Side-chain swaps in a minibinder against Cu-Zn superoxide dismutase

The target was superoxide dismutase [Cu-Zn] from Protostomia.

Target sequence: MQYGSQEVSIRGKINELSSGLHGFHVHAKGDVRQNCTSAGGHFNPFNKNHGAPYDDIRHVGDLGNVKANMWGVADINIVDYMISLQGTSDSSILNRAIVIHAGEDDLGRGGDAGSLKTGNAGGRLGCCQIKAT

Starting minibinder sequence: QPSAEAESPNGRGIRLELVSRPGVKLPPPNAPPEERRRAKEAYMRRTGMTEAEYDAAVRERRERFRERYKSFGFDSFEEFEAWLAR

Modelled complex:
């Protein structure tokens, strides 16, 4: 019996961040124009509220926070069971965008409407399209 | 396609590699202790996780599945498991 028999590992680096936690999400569109606003909202194919990566209720794109050290570098080492790299999956993140946010994602626990929509993570500091290799 | 990348050399130097791989298997409800031990050791060897990290991840994943079936209105964890397998 298998539950979450697939996972996606995300590894790498993001630079030039203020130290501390930054929201890290997959957004619906792989369009990085207009300071990442063209990427749209969090990738949410099942119309759920925002949550933590380990919550049952979350956007598919809700990958939580990454931590930037005092040198402004976030070393990314995330494993997620909801996102997919299979192109035919409803949870496929191919051709969508990774967005790094200015502030900390409250993981849906902020107690206000913004928390359930975006985690109150603030502006979009950078983004890039997710491309199959 | 088991892999992807996301790079933005001009915006915060984002450089990410994304790879699909076999996930952490939840033990069957009545798995023998030796089977659970071997699966744990194999996964830890492959991922570099410490035992504490592995145990925490398994515990969190099982709690997430437990919470999920309640949120979707299933009467039991077994019913939810069957739904996930579809």

All structures and binding outcomes described here were predicted by computation, and none was measured.

Trial 1 introduced F72R and left predicted binding essentially unchanged. Neither phenylalanine nor arginine at this site in the binder's second helix held a steady contact with the target, so the added charge apparently had no partner. The starting design remained the reference, the best design so far and the basis for the next trial.

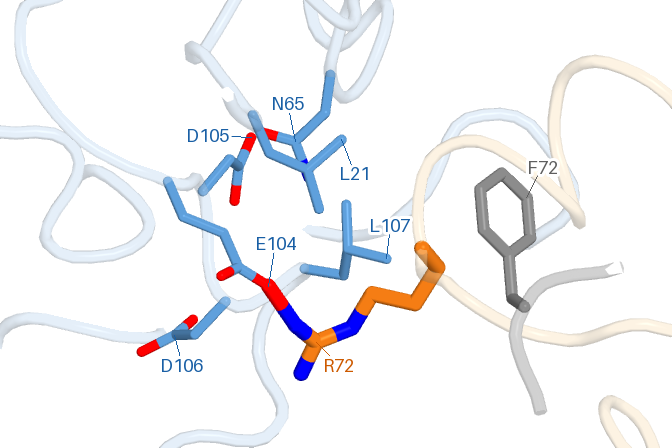
F72R near target Leu21, Asn65 and Glu104, with the old binder overlaid on the new pose, the old side chain gray, the new one orange and target residues blue. Dashes in these pictures mark polar contacts in a single prediction; only those that persist from model to model count as bonds in the text.

Trial 2 tested S3A, which ranked about level with the reference and was not kept. In the binder's first strand, Ser3 hydrogen-bonded to target Thr133 through both backbone and side chain. Alanine lost the hydroxyl but maintained the backbone pairing, which was probably the more important part.

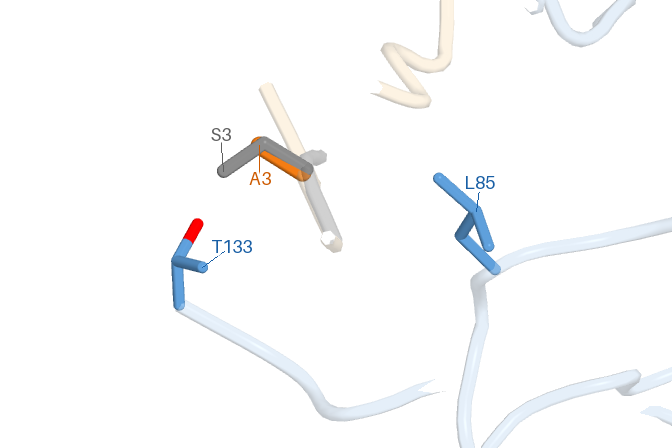
S3A with target Leu85 and Thr133.

In trial 3, E60R + R61V + E67D + E81D made no appreciable difference to predicted binding. On the binder's second helix, Val61 lost the packing of Arg61 against target Tyr81, while Arg60 only grazed that ring. Binder positions 67 and 81 had no steady contact before or after, and binder Phe72 picked up target Met1. These small exchanges may have offset one another, and the reference stood.

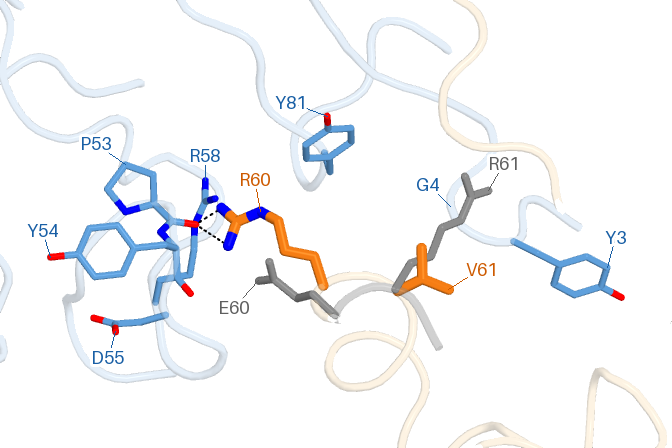
R61V and E60R near target Tyr54 and Tyr81, with the old binder overlaid on the new pose.

Trial 4, E17I + V19Q, also ranked about the same and was set aside. Both sites lay in the binder's second strand and kept their backbone pairing, position 17 with target Arg11 and position 19 with target Ser9. The polar Gln19 added a hydrogen bond to Arg11, and the pose shifted. Exposed hydrogen bonds compete with water, which could explain the lack of benefit.

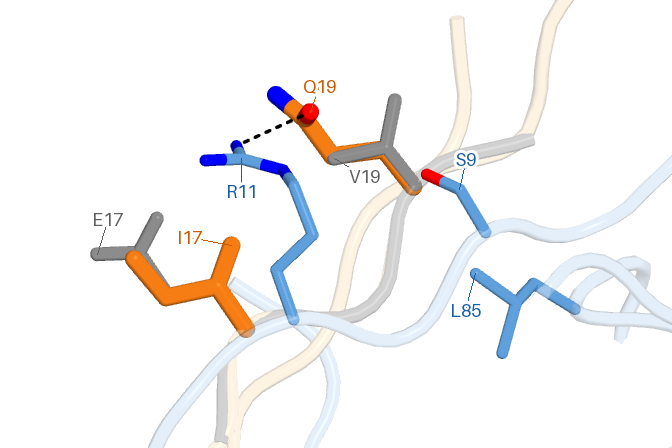
V19Q and E17I with target Ser9, Arg11 and Leu85.

Trial 5 combined E17R + S71A + F72R + G73N and produced a far better predicted binder, which became the reference. The pose shifted, and the previously unengaged end of the binder's second helix met the target. Arg72 hydrogen-bonded to the backbone of target Leu63 and Asn65 and lay against Ile78. Asn73 bonded to the backbone of target Asn65 and Lys67 and rested on Leu21. Both side chains carry hydrogen-bond donors suited to exposed backbone carbonyls.

Binder Arg17 retained the backbone pairing with target Arg11, and Ala71 made no steady contact. Elsewhere, binder Pro29 reached target Asp56 and Met82, and binder Asn30 reached target Phe46. Because F72R alone had been neutral, the gain evidently required at least one of the other swaps.

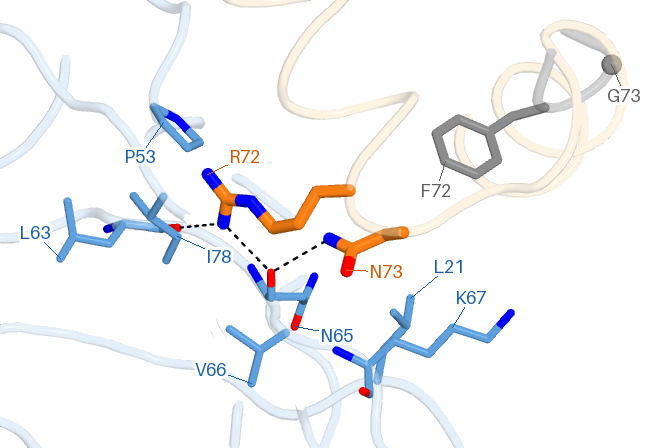
F72R and G73N with target Leu21, Leu63, Asn65, Lys67 and Ile78, with the old binder overlaid on the new pose.

With P2A + G13A + R72K + F80M, trial 6 was predicted to bind much more weakly and was discarded. Binder Lys72 stayed against target Ile78 but bonded to the backbone of Asn77 instead of Leu63 and Asn65, perhaps because a lone amine bridges carbonyls less readily than a guanidinium group. In a binder loop, Ala13 took over the backbone pairing with target Asn15 from Arg12. Binder Ala2 still touched target Leu85, while Met80 lost a faint contact with target Tyr54. No single swap could be blamed.

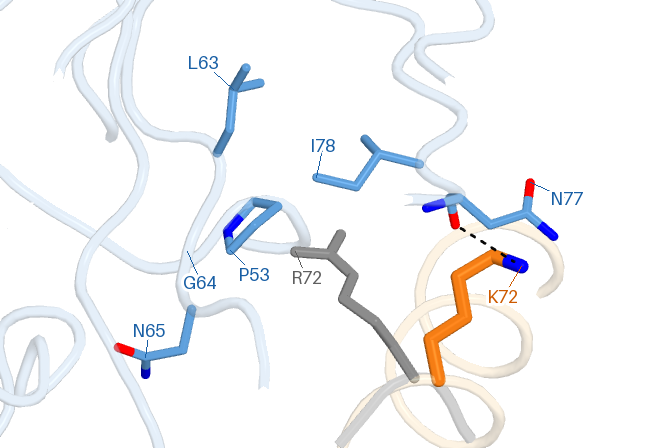
R72K with target Leu63, Asn65, Asn77 and Ile78.

Predicted binding was unchanged by F65M in trial 7, and the reference was retained. Phe65, in the binder's second helix, sat against target Tyr54, Val79, Asp80 and Tyr81. Methionine covered the same patch and also reached Pro53, suggesting that the site needed hydrophobic bulk but not necessarily a ring.

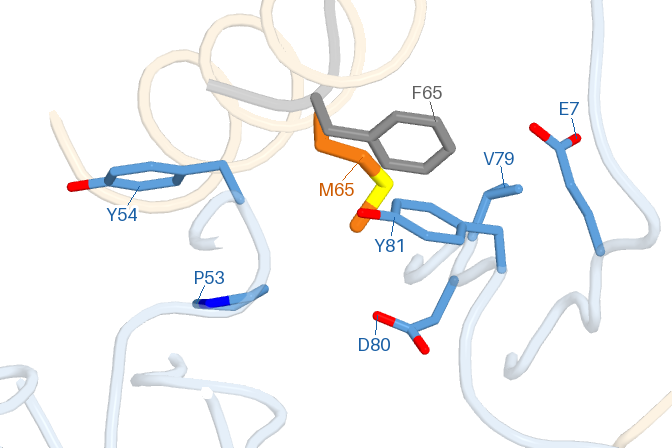
F65M with target Pro53, Tyr54, Val79, Asp80 and Tyr81.

Trial 8 applied P27Y + R46Y + R72A + F74S, ranked far worse and was dropped. Binder Ala72 could not supply the arginine's hydrogen bonds and merely brushed target Asn77. In the adjoining binder loop, small, polar Ser74 gave up the packing of Phe74 on target Leu21. The new tyrosines, like the residues they replaced, made little or no contact. The losses at 72 and 74 were the likeliest causes, although neither was isolated.

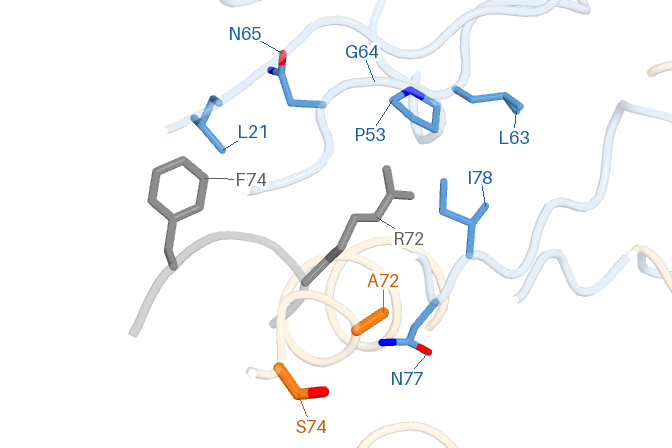
R72A and F74S with target Leu21, Leu63, Asn65 and Asn77.

In trial 9, S20A improved predicted binding and gave a new reference. Ser20, in the binder's second strand, had only skimmed target Glu7, Val8 and Leu85, whereas alanine packed against Gln6. Binder Gln1 gained a hydrogen bond to target Gln6 and binder Lys25 paired with the backbone of target Ser5, though some packing on target Val8 and Leu85 was lost. Removing a hydroxyl with no bonding partner may have let the strand settle against the target's N-terminal segment.

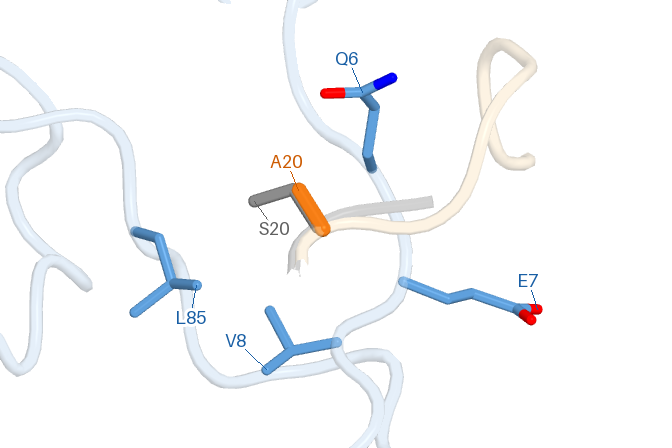
S20A with target Gln6, Glu7, Val8 and Leu85.

R66Y, in trial 10, yielded a much poorer predicted binder and was rejected. Arg66, in the binder's second helix, had lain against target Tyr54, but tyrosine found no steady contact. The pose shifted, and binder Gln1 and Arg21 lost their hydrogen bonds to target Gln6. A long, flexible cation can lie favorably along an aromatic ring, and Arg66 may have positioned the helix in that way.

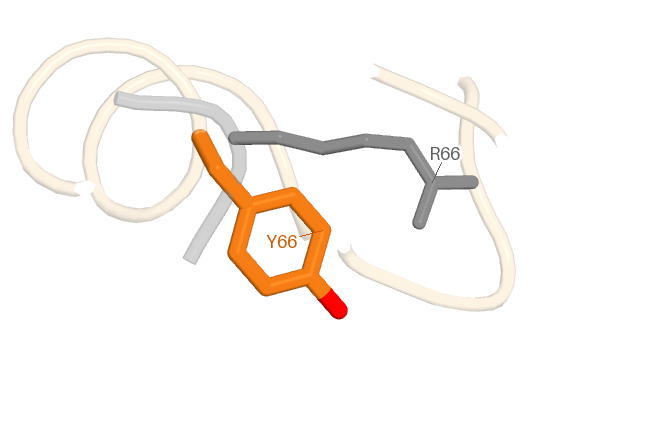
R66Y, with the old binder overlaid on the new pose and no target residue close enough to be drawn.

Trial 11 made G23A + A42Q + R61Q + R66F, and predicted binding was sharply reduced, so the reference stayed. Binder Phe66 failed to hold target Tyr54, as tyrosine had. In a binder loop, Ala23 turned a marginal contact into backbone pairing with target Ser5 and packing on Glu7. Binder Gln61 preserved the contact with target Tyr81, and position 42 remained unengaged. Given trial 10, the loss of Arg66 was a plausible cause.

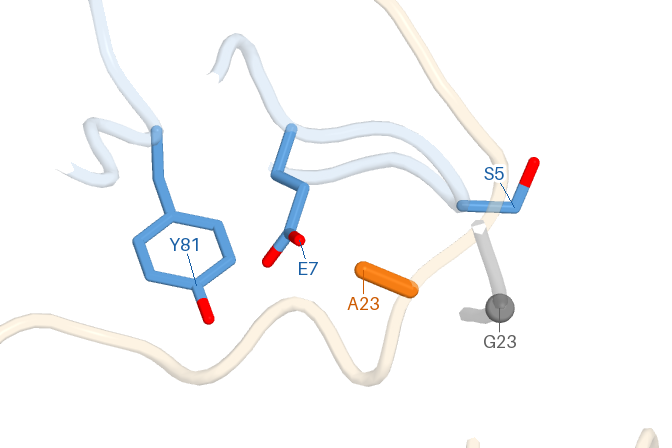
G23A with target Ser5, Glu7 and Tyr81, with the old binder overlaid on the new pose.

The swaps in trial 12, A4M + R21M + R66I + W83Y, were expected to reduce affinity greatly and were not carried forward. Binder Met21 kept its backbone pairing with target Glu7 but, being uncharged, lost the salt bridge. In the binder's third helix, Tyr83 kept the tryptophan's hydrogen bond to target Glu104 and its packing on Leu21 and Leu107, but not on Asp106. Binder Met4 packed more fully than alanine against target Leu85, Leu94 and Ile130. Binder Ile66 still touched target Tyr54, so either that contact needed arginine's charge or the penalty came from other swaps.

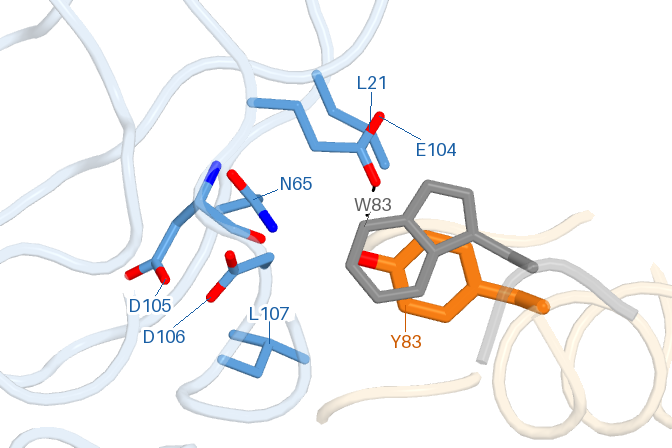
W83Y with target Leu21, Glu104, Asp106 and Leu107.

Trial 13 examined P2L, which ranked on a par with the reference and was not adopted. Near the binder's N-terminus, Pro2 had made only glancing contact with target Gln6 and Leu85. The larger leucine settled on Leu85 and Gln86, but binder Gln1 lost its hydrogen bond to target Gln6, possibly cancelling the gain.

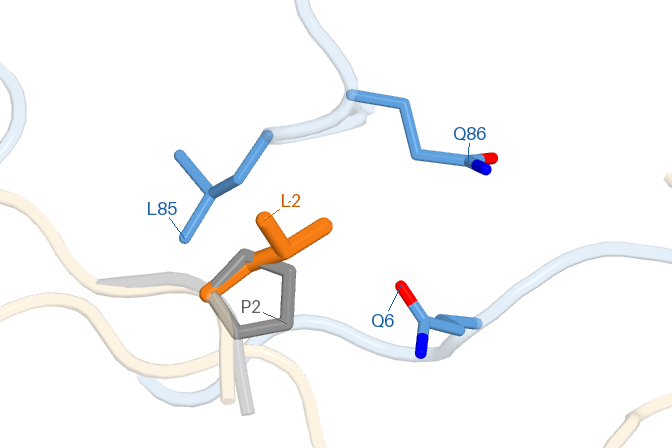
P2L with target Gln6, Leu85 and Gln86.

In trial 14, R72F + N73G was predicted to bind far more weakly, leaving the reference in place. Restoring these starting residues removed the binder's hydrogen bonds to the backbone of target Leu63, Asn65 and Lys67. The pose shifted, with binder Phe72 moving onto target Pro53 and Tyr54 and Gly73 scarcely reaching target Leu21. This supported a joint anchoring role for Arg72 and Asn73, without separating their contributions.

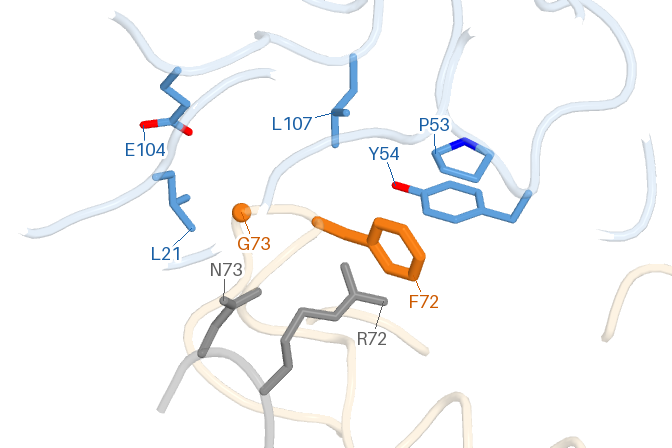
R72F and N73G with target Leu21, Pro53 and Tyr54, with the old binder overlaid on the new pose.

Trial 15 paired P2L + R15A, ranked better and became the reference. Binder Leu2 behaved as in trial 13, where it had been neutral, which pointed to R15A, alone or in concert with it. In the binder's second strand, Ala15 kept the same backbone pairing with target Lys13 as arginine had, so the contacts did not explain the gain. Removing a positive charge beside that lysine may have eased repulsion.

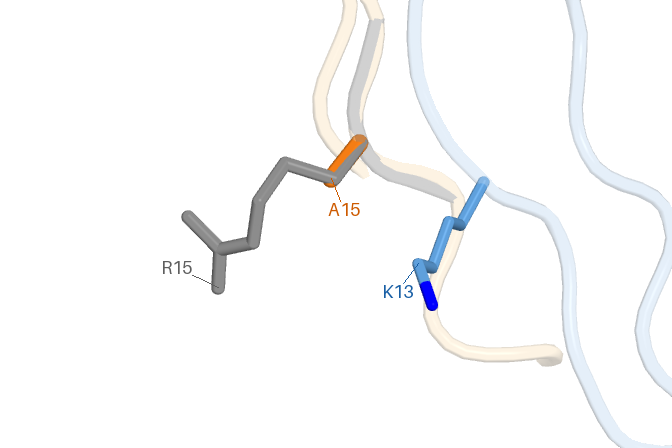
R15A with target Lys13.

Trial 16 introduced R17E + R64Y and gave a far poorer predicted binder, which was not kept. Binder Glu17 preserved the backbone pairing with target Arg11 but formed no salt bridge, despite the opposite charges. In the binder's second helix, Arg64 had just grazed target Glu7, whereas Tyr64 packed on target Ile78 and Val79 and bonded to the Val79 backbone. The pose shifted, and binder Arg21 lost its packing on target Ser9 and Val79. The tyrosine may have displaced it, but the two swaps were not tested separately.

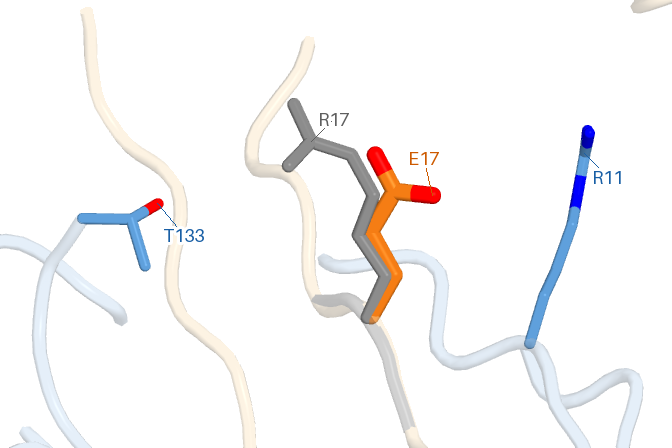
R17E with target Arg11 and Thr133.

The best design overall came from trial 15 and carried P2L + R15A + E17R + S20A + S71A + F72R + G73N. It ranked far better than the starting design, and its interface was predicted with confidence.

Final minibinder sequence: QLSAEAESPNGRGIALRLVARPGVKLPPPNAPPEERRRAKEAYMRRTGMTEAEYDAAVRERRERFRERYKARNFDSFEEFEAWLAR

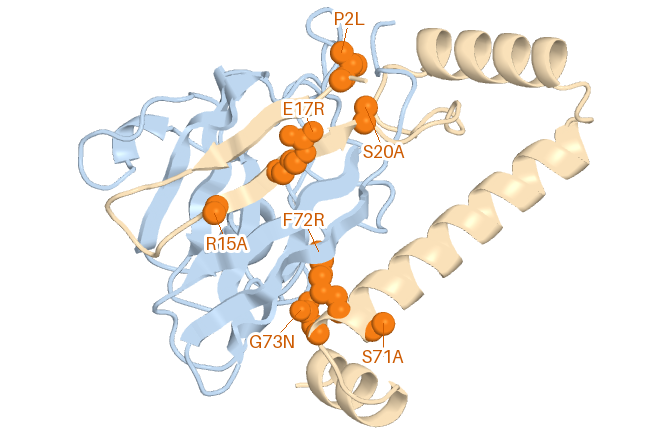
The final complex, with the target pale blue, the binder pale orange and side chains that differ from the start shown as orange spheres.

The predictions favored a binder that paired its strands with the target backbone from Glu7 to Asn15 and at Lys131 and Thr133. Hydrophobic binder residues Ala6, Ile14, Leu16 and Leu18, never swapped, covered target residues including Ile10, Phe24, Cys128 and Ile130. Along the second strand, alanine was preferred at 20 and apparently at 15. Binder Arg21 supplied a salt bridge to target Glu7, and Arg17 accompanied the better designs for reasons the contacts left unclear.

Beyond the strands, the predictions favored the hydrogen-bond donors Arg72 and Asn73 together against the backbone of target Leu63, Asn65 and Lys67. They also favored binder Arg66 against target Tyr54 and accepted either phenylalanine or methionine at binder position 65. The best design retained aromatic Phe74 and Trp83 on target Leu21. The changes to avoid were aromatic residues at 66, removal of the Arg72 and Asn73 pair and, less certainly, loss of Arg21 or Phe74 or a tyrosine at 64. Added contacts did not reliably improve predicted binding, particularly when established ones were lost.